# A minibinder against a Gemmiger helix-turn-helix protein

The target was a helix-turn-helix transcriptional regulator from Gemmiger.

Target sequence: MKINTAKIELMAAKQGMTETMLAAAMKMTPQNYYTIRRRGSCKAVTVVRIARALNCEPEEIIIPES

Starting binder: MTIDEIVDAFLALSEEEKERQLRATFDAILDALSEEDKRILKRKTSGEPAPESPNVERIFELMDETEDDEVTDAFWRRLLQ

Here is the predicted structure of the unmutated complex.
């Protein structure tokens, strides 16, 4: 699933979260989060983990494929 | 084995076998990495300037094709020990 990395970064920043804090909230290393951000896509389970860490709905951070 | 040989062997596998061998491939990569390449990996993921390394770029290319975050996170945890 393609993810809107710019929106994720903005939402994290609005909550005062660094990338390190976001990765910790997802229970993953900052380095692995870097890999996800570089790729710009992830499995649905990872989308849900990001959304939970941001306290948002998964639909807010995915890029619809059409 | 070189990093290229490890990655090439993995990419030649069937899709079913790739699923089974993904963890072992990243373990083999870690065991084959030089200390210099490990330092370059750490610096690039922290946003610091780093020398170019063909091995490091090959690893990022493989990671770009890999969406198994449990496997890739385990690689990073082992690297950082």
């Amino acid at each position: 699933m393609k993810i809107n990395t710019a929106k994720i970064e903005l939402m994290a920043a609005k909550q005062g979260m660094t990338e390190t804090m976001l990765a910790a909230a997802m229970k993953m290393t900052p380095q692995n989060y870097y890999t996800i951000r570089r790729r710009g896509s992830c499995k649905a389970v990872t989308v849900v983990r990001i959304a939970r860490a941001l306290n948002c709905e998964p639909e807010e951070i995915i890029i619809p494929e059409s | 084995m070189t990093i290229d040989e490890i990655v090439d062997a993995f990419l030649a596998l069937s899709e079913e076998e790739k699923e089974r061998q993904l963890r072992a491939t990243f373990d083999a990569i870690l065991d084959a990495l030089s200390e210099e390449d490990k330092r370059i990996l750490k610096r690039k993921t922290s946003g610091e300037p780093a020398p170019e390394s063909p091995n490091v770029e090959r690893i990022f290319e493989l990671m770009d094709e890999t969406e198994d975050d449990e496997v890739t996170d385990a690689f990073w945890r082992r690297l950082l020990q």

Every structure and binding outcome here was predicted by computation, not measured.

## Binder helix 4 and the adjoining loop

The first step swapped the binder's aspartate 64 to arginine and glutamate 67 to aspartate, which seemed to hurt predicted binding badly. Asp64 had formed a salt bridge with target Arg38, whereas Arg64, itself positive, only grazed target Arg39. The shorter Asp67 still reached target Lys43 but lost Arg39, Cys42 and a hydrogen bond to Ser41.

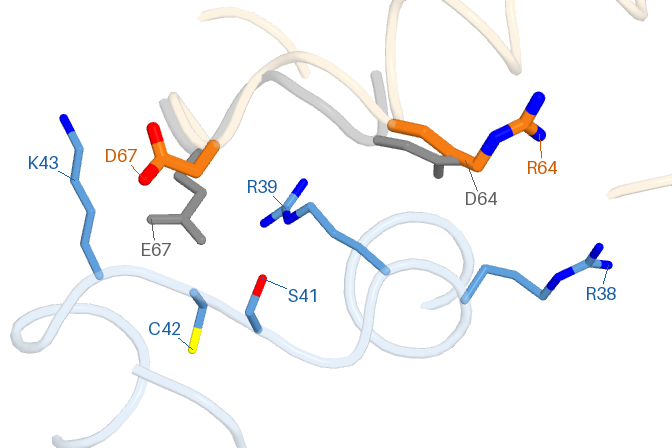
Glutamate 67 to aspartate and aspartate 64 to arginine (old side chains gray, new orange), with target Arg38, Arg39, Ser41 and Lys43 in blue. In every panel, a dashed line is a polar contact in that particular model; only those that persist from model to model count as bonds in the text.

The binder bearing phenylalanine 60 to tyrosine and glutamate 67 to valine was predicted to fall far below the baseline, the best design so far. Tyr60 preserved the packing against target Tyr34 and Arg38. Val67, short and nonpolar, retained only target Arg39, making it the likelier cause.

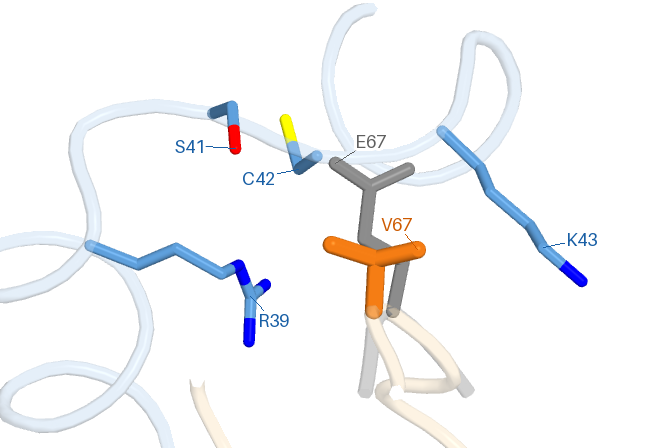
Glutamate 67 to valine, beside target Arg39, Ser41, Cys42 and Lys43.

## Both sides of the binder's loop

Carrying threonine 72 to leucine and aspartate 73 to tryptophan, the binder was expected to attach much less firmly. Both original residues had hydrogen-bonded to target Asn32, and Asp73 also to target Thr29. No reliable pose emerged, perhaps because bulky hydrophobic groups suited this polar patch poorly.

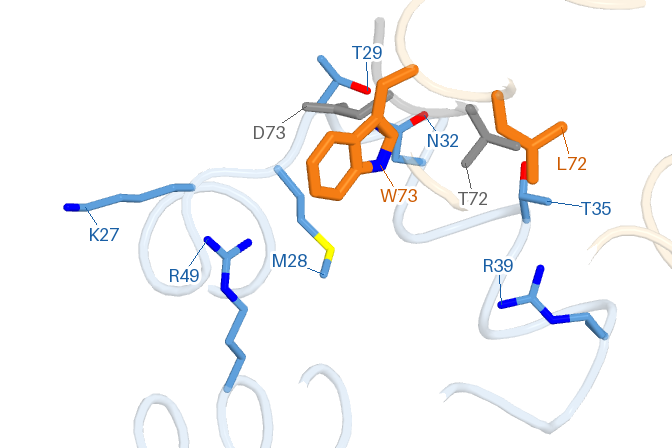
Aspartate 73 to tryptophan and threonine 72 to leucine, near target Thr29 and Asn32.

Swapping threonine 66 to valine and glutamate 67 to glycine appeared to weaken modelled binding sharply. Binder positions 63 and 66 lost their backbone hydrogen bonds to target Arg39. Glycine, with no side chain to reach target Ser41, merely brushed Arg39 and Lys43, and may also have loosened the loop.

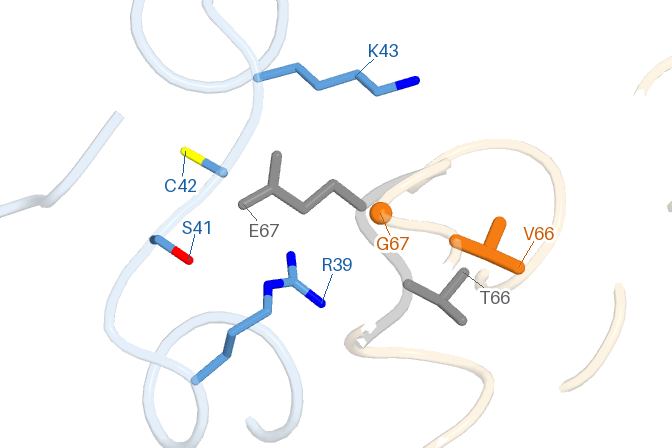
Glutamate 67 to glycine and threonine 66 to valine, with target Arg39, Ser41 and Lys43.

The design with methionine 63 to glutamine and tryptophan 76 to glutamine greatly underperformed the baseline in prediction. Met63 had rested on target Thr35, while Trp76 had covered target Thr29, Gln31 and Asn32 and hydrogen-bonded to Thr35. The variant could not be placed confidently, possibly for lack of that packing surface.

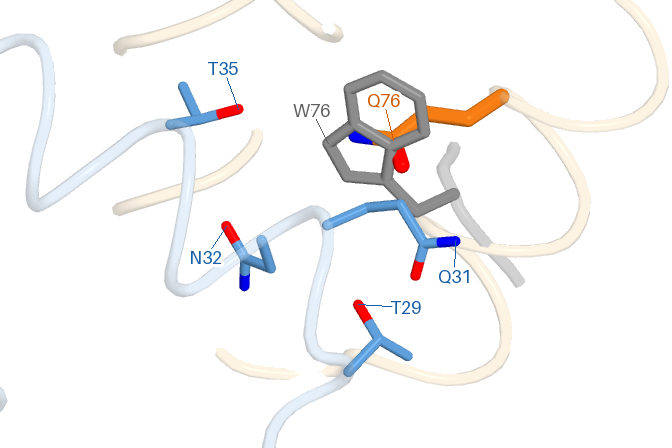
Tryptophan 76 to glutamine, facing target Thr29, Gln31, Asn32 and Thr35.

With glutamate 57 to histidine and aspartate 69 to lysine, the binder was predicted to hold far more weakly. Glu57 had scarcely met target Arg38, but Asp69 had made a salt bridge with target Arg39 and a hydrogen bond to Thr46. The pose became uncertain, plausibly because lysine repelled that arginine.

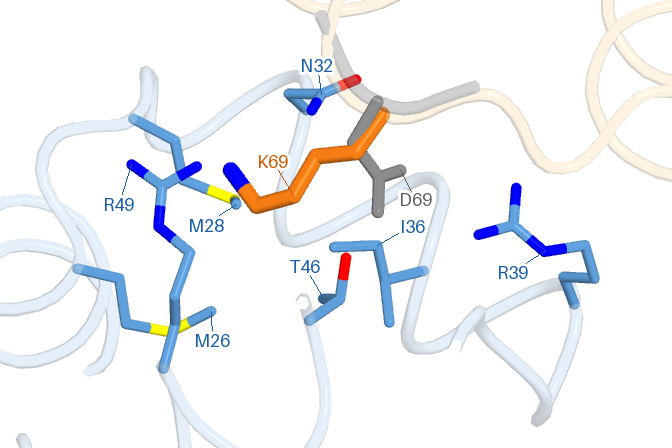
Aspartate 69 to lysine, overlaid on the earlier pose near target Ile36, Arg39 and Thr46.

## Along binder helix 5

Changing arginine 77 to methionine and leucine 80 to isoleucine seemed to help predicted binding, and both swaps entered the baseline. Met77 touched target Thr29 more lightly than arginine had, and Ile80 kept leucine's contact with target Gln31. Binder Asp64 gained packing on target Arg39, as did binder Asp73 on target Thr29, but other contacts disappeared, leaving no clear explanation.

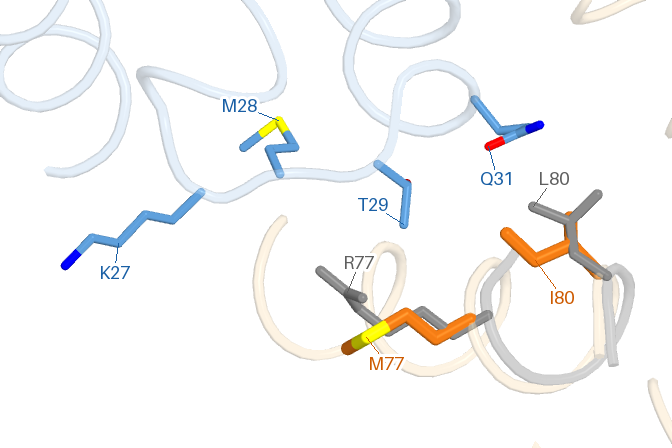
Arginine 77 to methionine and leucine 80 to isoleucine, beside target Thr29 and Gln31.

The binder bearing threonine 45 to glutamate and aspartate 69 to threonine fell far short of this new baseline in the model. Thr45 had leaned on target Gln31 and Tyr34, and a neutral Thr69 could not replace the salt bridge to target Arg39. Without a dependable pose, neither swap could be singled out.

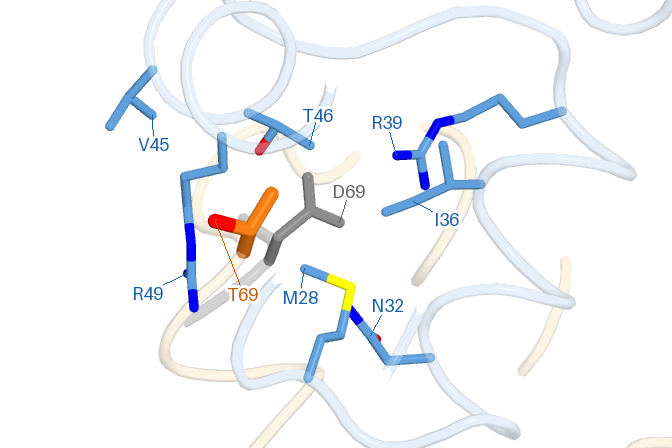
Aspartate 69 to threonine, superposed on the earlier pose with target Ile36, Arg39 and Thr46.

Carrying aspartate 69 to asparagine and aspartate 73 to valine, the binder was expected to grip much less tightly. It adopted a different pose, with Asn69 grazing target Met1 and Val73 against target Met1, Ala44 and Pro58. One or both aspartates had probably helped specify the original site.

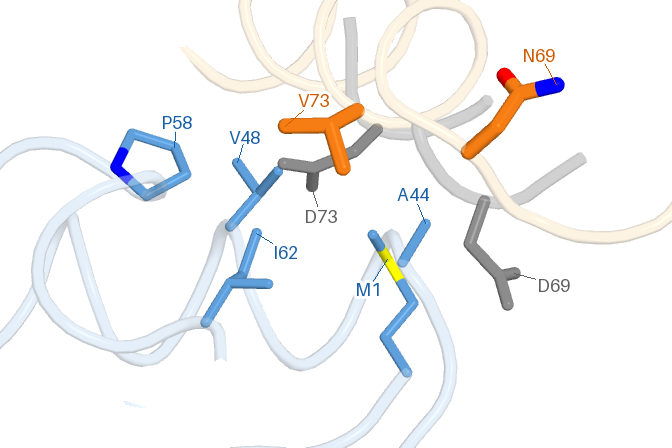
Aspartate 73 to valine and aspartate 69 to asparagine near target Met1, Ala44 and Pro58, with the old binder laid onto the new pose.

Swapping methionine 63 to tyrosine and aspartate 69 to glutamate looked very harmful to computed binding. Yet Glu69 kept aspartate's contacts, and Tyr63 packed against target Thr35 with a backbone hydrogen bond to Arg39. Binder Glu67, however, lost its salt bridge to target Arg39 and its packing on Lys43, suggesting that the larger residues disturbed their neighbours.

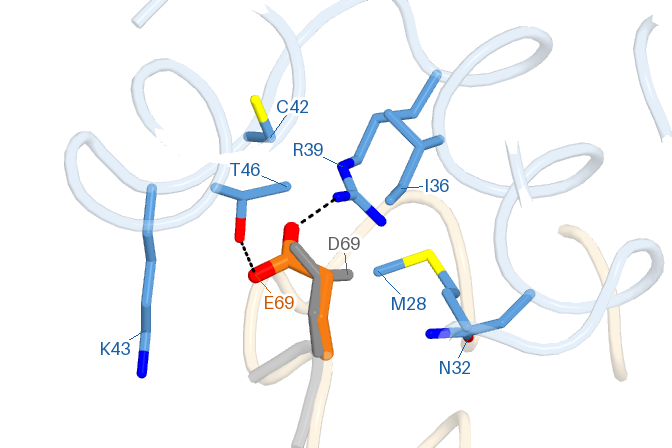
Aspartate 69 to glutamate, among target Asn32, Ile36, Arg39 and Thr46.

The variant with aspartate 73 to glutamine and isoleucine 80 to histidine was predicted to trail the baseline by a wide margin. Gln73 still hydrogen-bonded to target Thr29 and Asn32, and His80 still met target Gln31. Such similar contacts did not explain the drop.

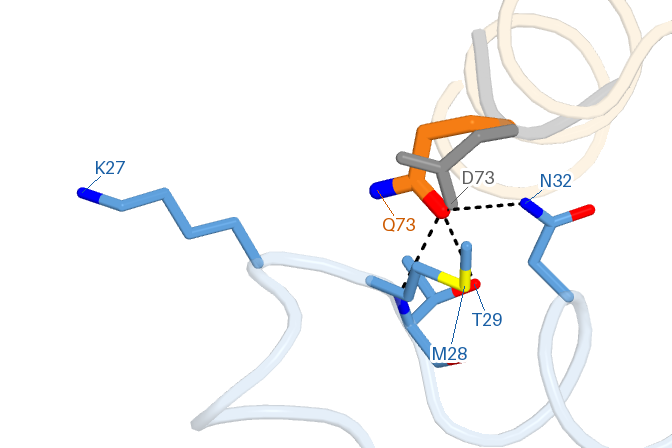
Aspartate 73 to glutamine, next to target Met28, Thr29 and Asn32.

## Around target Tyr34 and Thr35

Given phenylalanine 60 to tryptophan and methionine 63 to glutamate, the binder was predicted to attach far less firmly. Trp60 kept target Tyr34, Thr35 and Arg38 and added a backbone hydrogen bond to Arg38, while Glu63 gained a salt bridge to target Arg39. Binder Asp64, Asp73 and Trp76 each gave up some contact, which may have outweighed those gains.

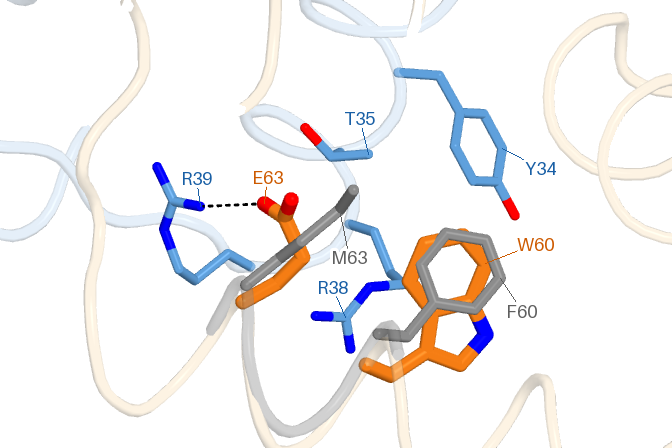
Phenylalanine 60 to tryptophan and methionine 63 to glutamate, with target Tyr34, Thr35, Arg38 and Arg39.

Changing lysine 44 to leucine and tryptophan 76 to tyrosine appeared to strengthen modelled binding, and both were carried forward. Leu44, like the lysine, only skimmed target Tyr34. Tyr76 covered the same target residues as tryptophan and made a hydrogen bond to target Thr35 that the previous baseline lacked. That bond may have helped, but neither swap was tested alone.

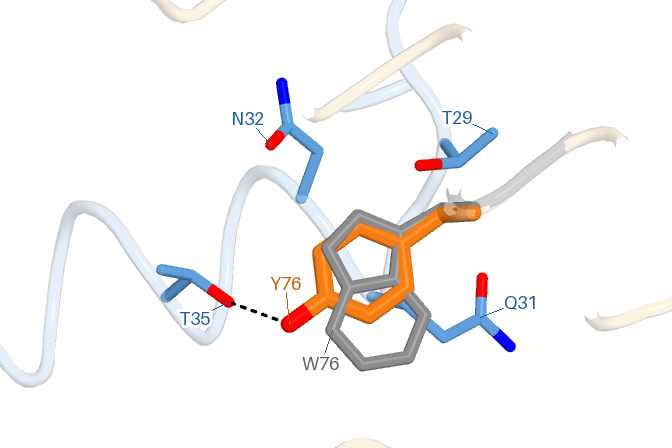
Tryptophan 76 to tyrosine, against target Thr29, Gln31, Asn32 and Thr35.

The binder bearing leucine 44 to phenylalanine and phenylalanine 60 to leucine performed about like the baseline in prediction and was not kept. Phe44 now lay against target Tyr34 and Arg38, while Leu60 largely withdrew from that arginine. One ring may have compensated for the other.

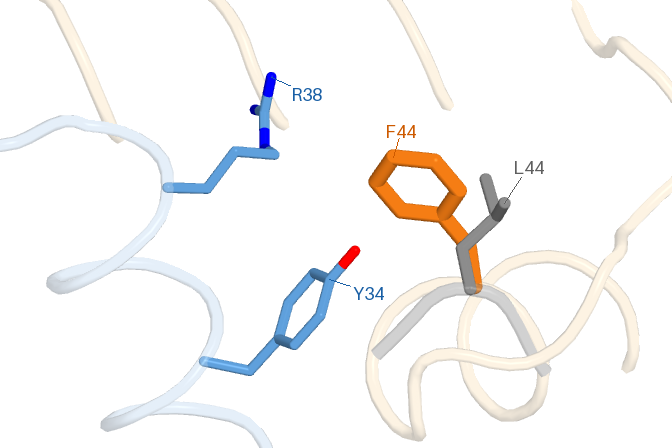
Leucine 44 to phenylalanine, beside target Tyr34 and Arg38.

Carrying threonine 45 to serine and threonine 72 to isoleucine, the binder was expected to bind much more loosely. Ser45, a methyl group smaller, kept target Gln31 but lost Tyr34. Ile72 touched target Asn32 without threonine's hydrogen bond, and binder Asp64 lost its salt bridge to target Arg38.

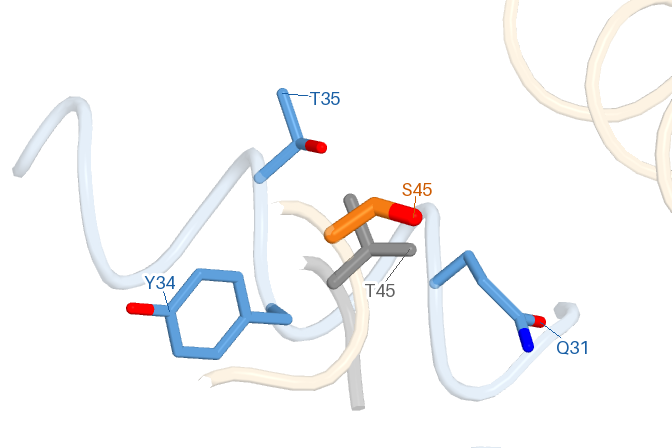
Threonine 45 to serine, near target Gln31, Tyr34 and Thr35.

## The target's polar face, from Thr29 to Ser41

Swapping aspartate 64 to tryptophan and aspartate 73 to tyrosine seemed to damage predicted binding severely. Large rings replaced the carboxylates at positions that had engaged target Arg38 and Thr29. No trustworthy pose was found, consistent with lost charge, crowding or both.

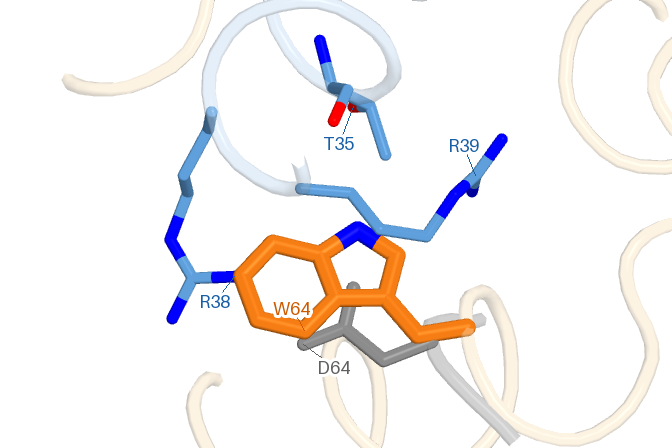
Aspartate 64 to tryptophan, placed on the earlier pose beside target Thr35, Arg38 and Arg39.

The design bearing phenylalanine 60 to aspartate and tyrosine 76 to arginine did far worse than the baseline in the model. The original rings had packed against target Arg38 and the patch around Thr35, respectively. Charged replacements presumably could not reproduce that fit, although the pose was too uncertain to tell.

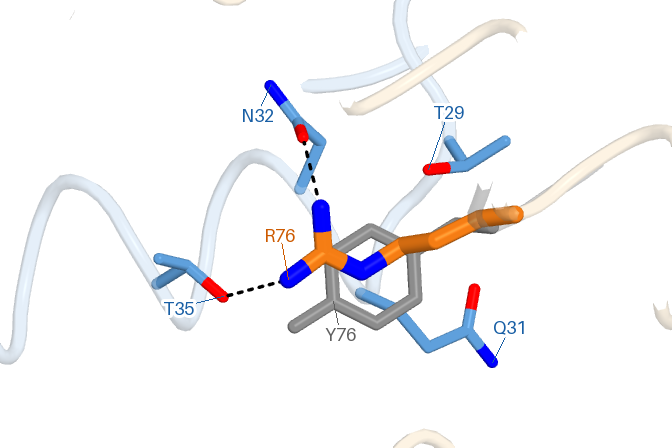
Tyrosine 76 to arginine, with target Thr29, Gln31, Asn32 and Thr35.

With threonine 72 to leucine and aspartate 73 to asparagine, the binder was predicted to attach much less securely. Asn73 preserved the hydrogen bonds to target Thr29 but slipped off Asn32, to which binder position 72 no longer hydrogen-bonded. Losing threonine's hydroxyl or aspartate's charge could have been responsible.

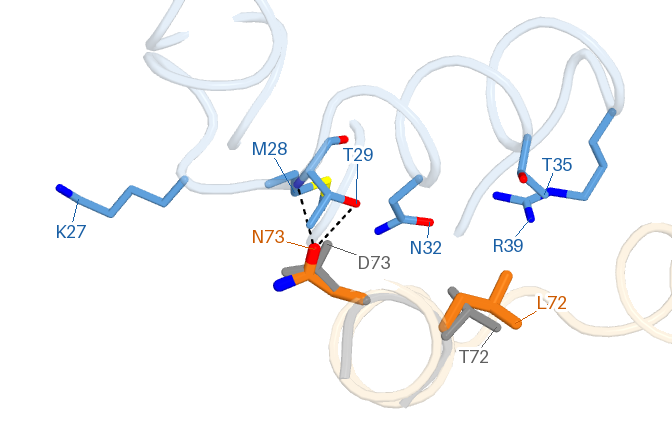
Aspartate 73 to asparagine and threonine 72 to leucine, near target Met28, Thr29 and Asn32.

Changing glutamate 67 to glycine and tyrosine 76 to phenylalanine appeared to reduce computed binding greatly. Glycine removed the side chain that had engaged target Arg39, Ser41 and Lys43, and phenylalanine had no hydroxyl to offer target Thr35. The complex had no convincing pose, and the two effects could not be separated.

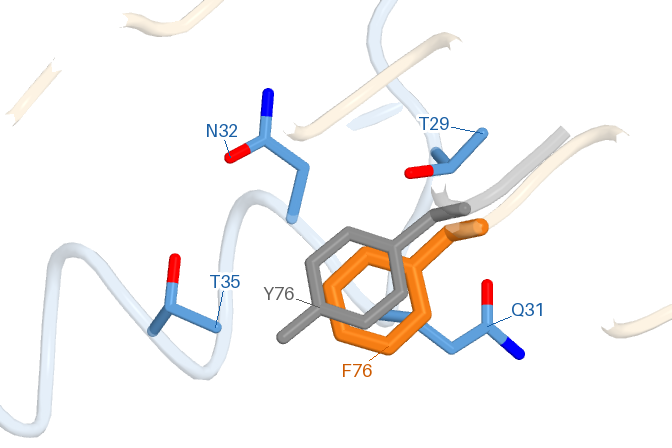
Tyrosine 76 to phenylalanine, facing target Thr29, Gln31, Asn32 and Thr35.

## The interface as a whole

The best design combined lysine 44 to leucine, tryptophan 76 to tyrosine, arginine 77 to methionine and leucine 80 to isoleucine. Its interface was modelled confidently, and its predicted binding far exceeded that of the start.

Final binder: MTIDEIVDAFLALSEEEKERQLRATFDAILDALSEEDKRILKRLTSGEPAPESPNVERIFELMDETEDDEVTDAFYMRLIQ

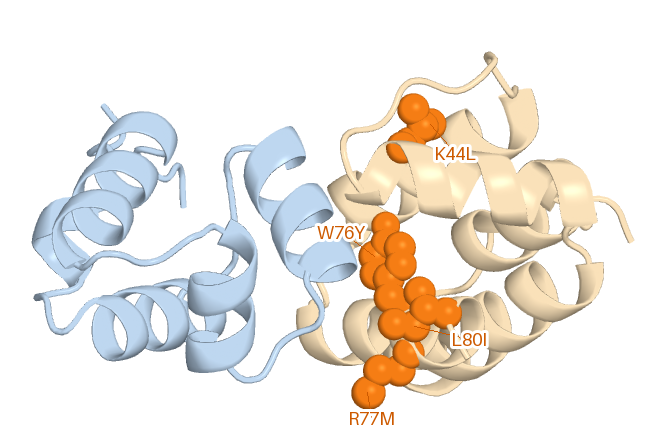
The final complex, with the target pale blue, the binder pale orange and the changed side chains as orange spheres.

The predictions favored acidic binder residues: Asp64 paired with target Arg38, Glu67 and Asp69 paired with target Arg39, and Asp73 hydrogen-bonded to target Thr29. Length seemed to matter as well as charge, since designs exchanging one acid for the other at 67 or 69 fared poorly.

They also favored binder threonines at 45 and 72, methionine at 63, and a ring able to hydrogen-bond at 76, where tyrosine met target Thr35. Hydrophobic residues suited binder positions 44, 60, 77 and 80. Because all swaps came in pairs, these assignments remained inferences. The changes to avoid, by these predictions, were neutralizing or reversing the acids, shortening the side chain at 67, making 72 hydrophobic and removing the ring at 76.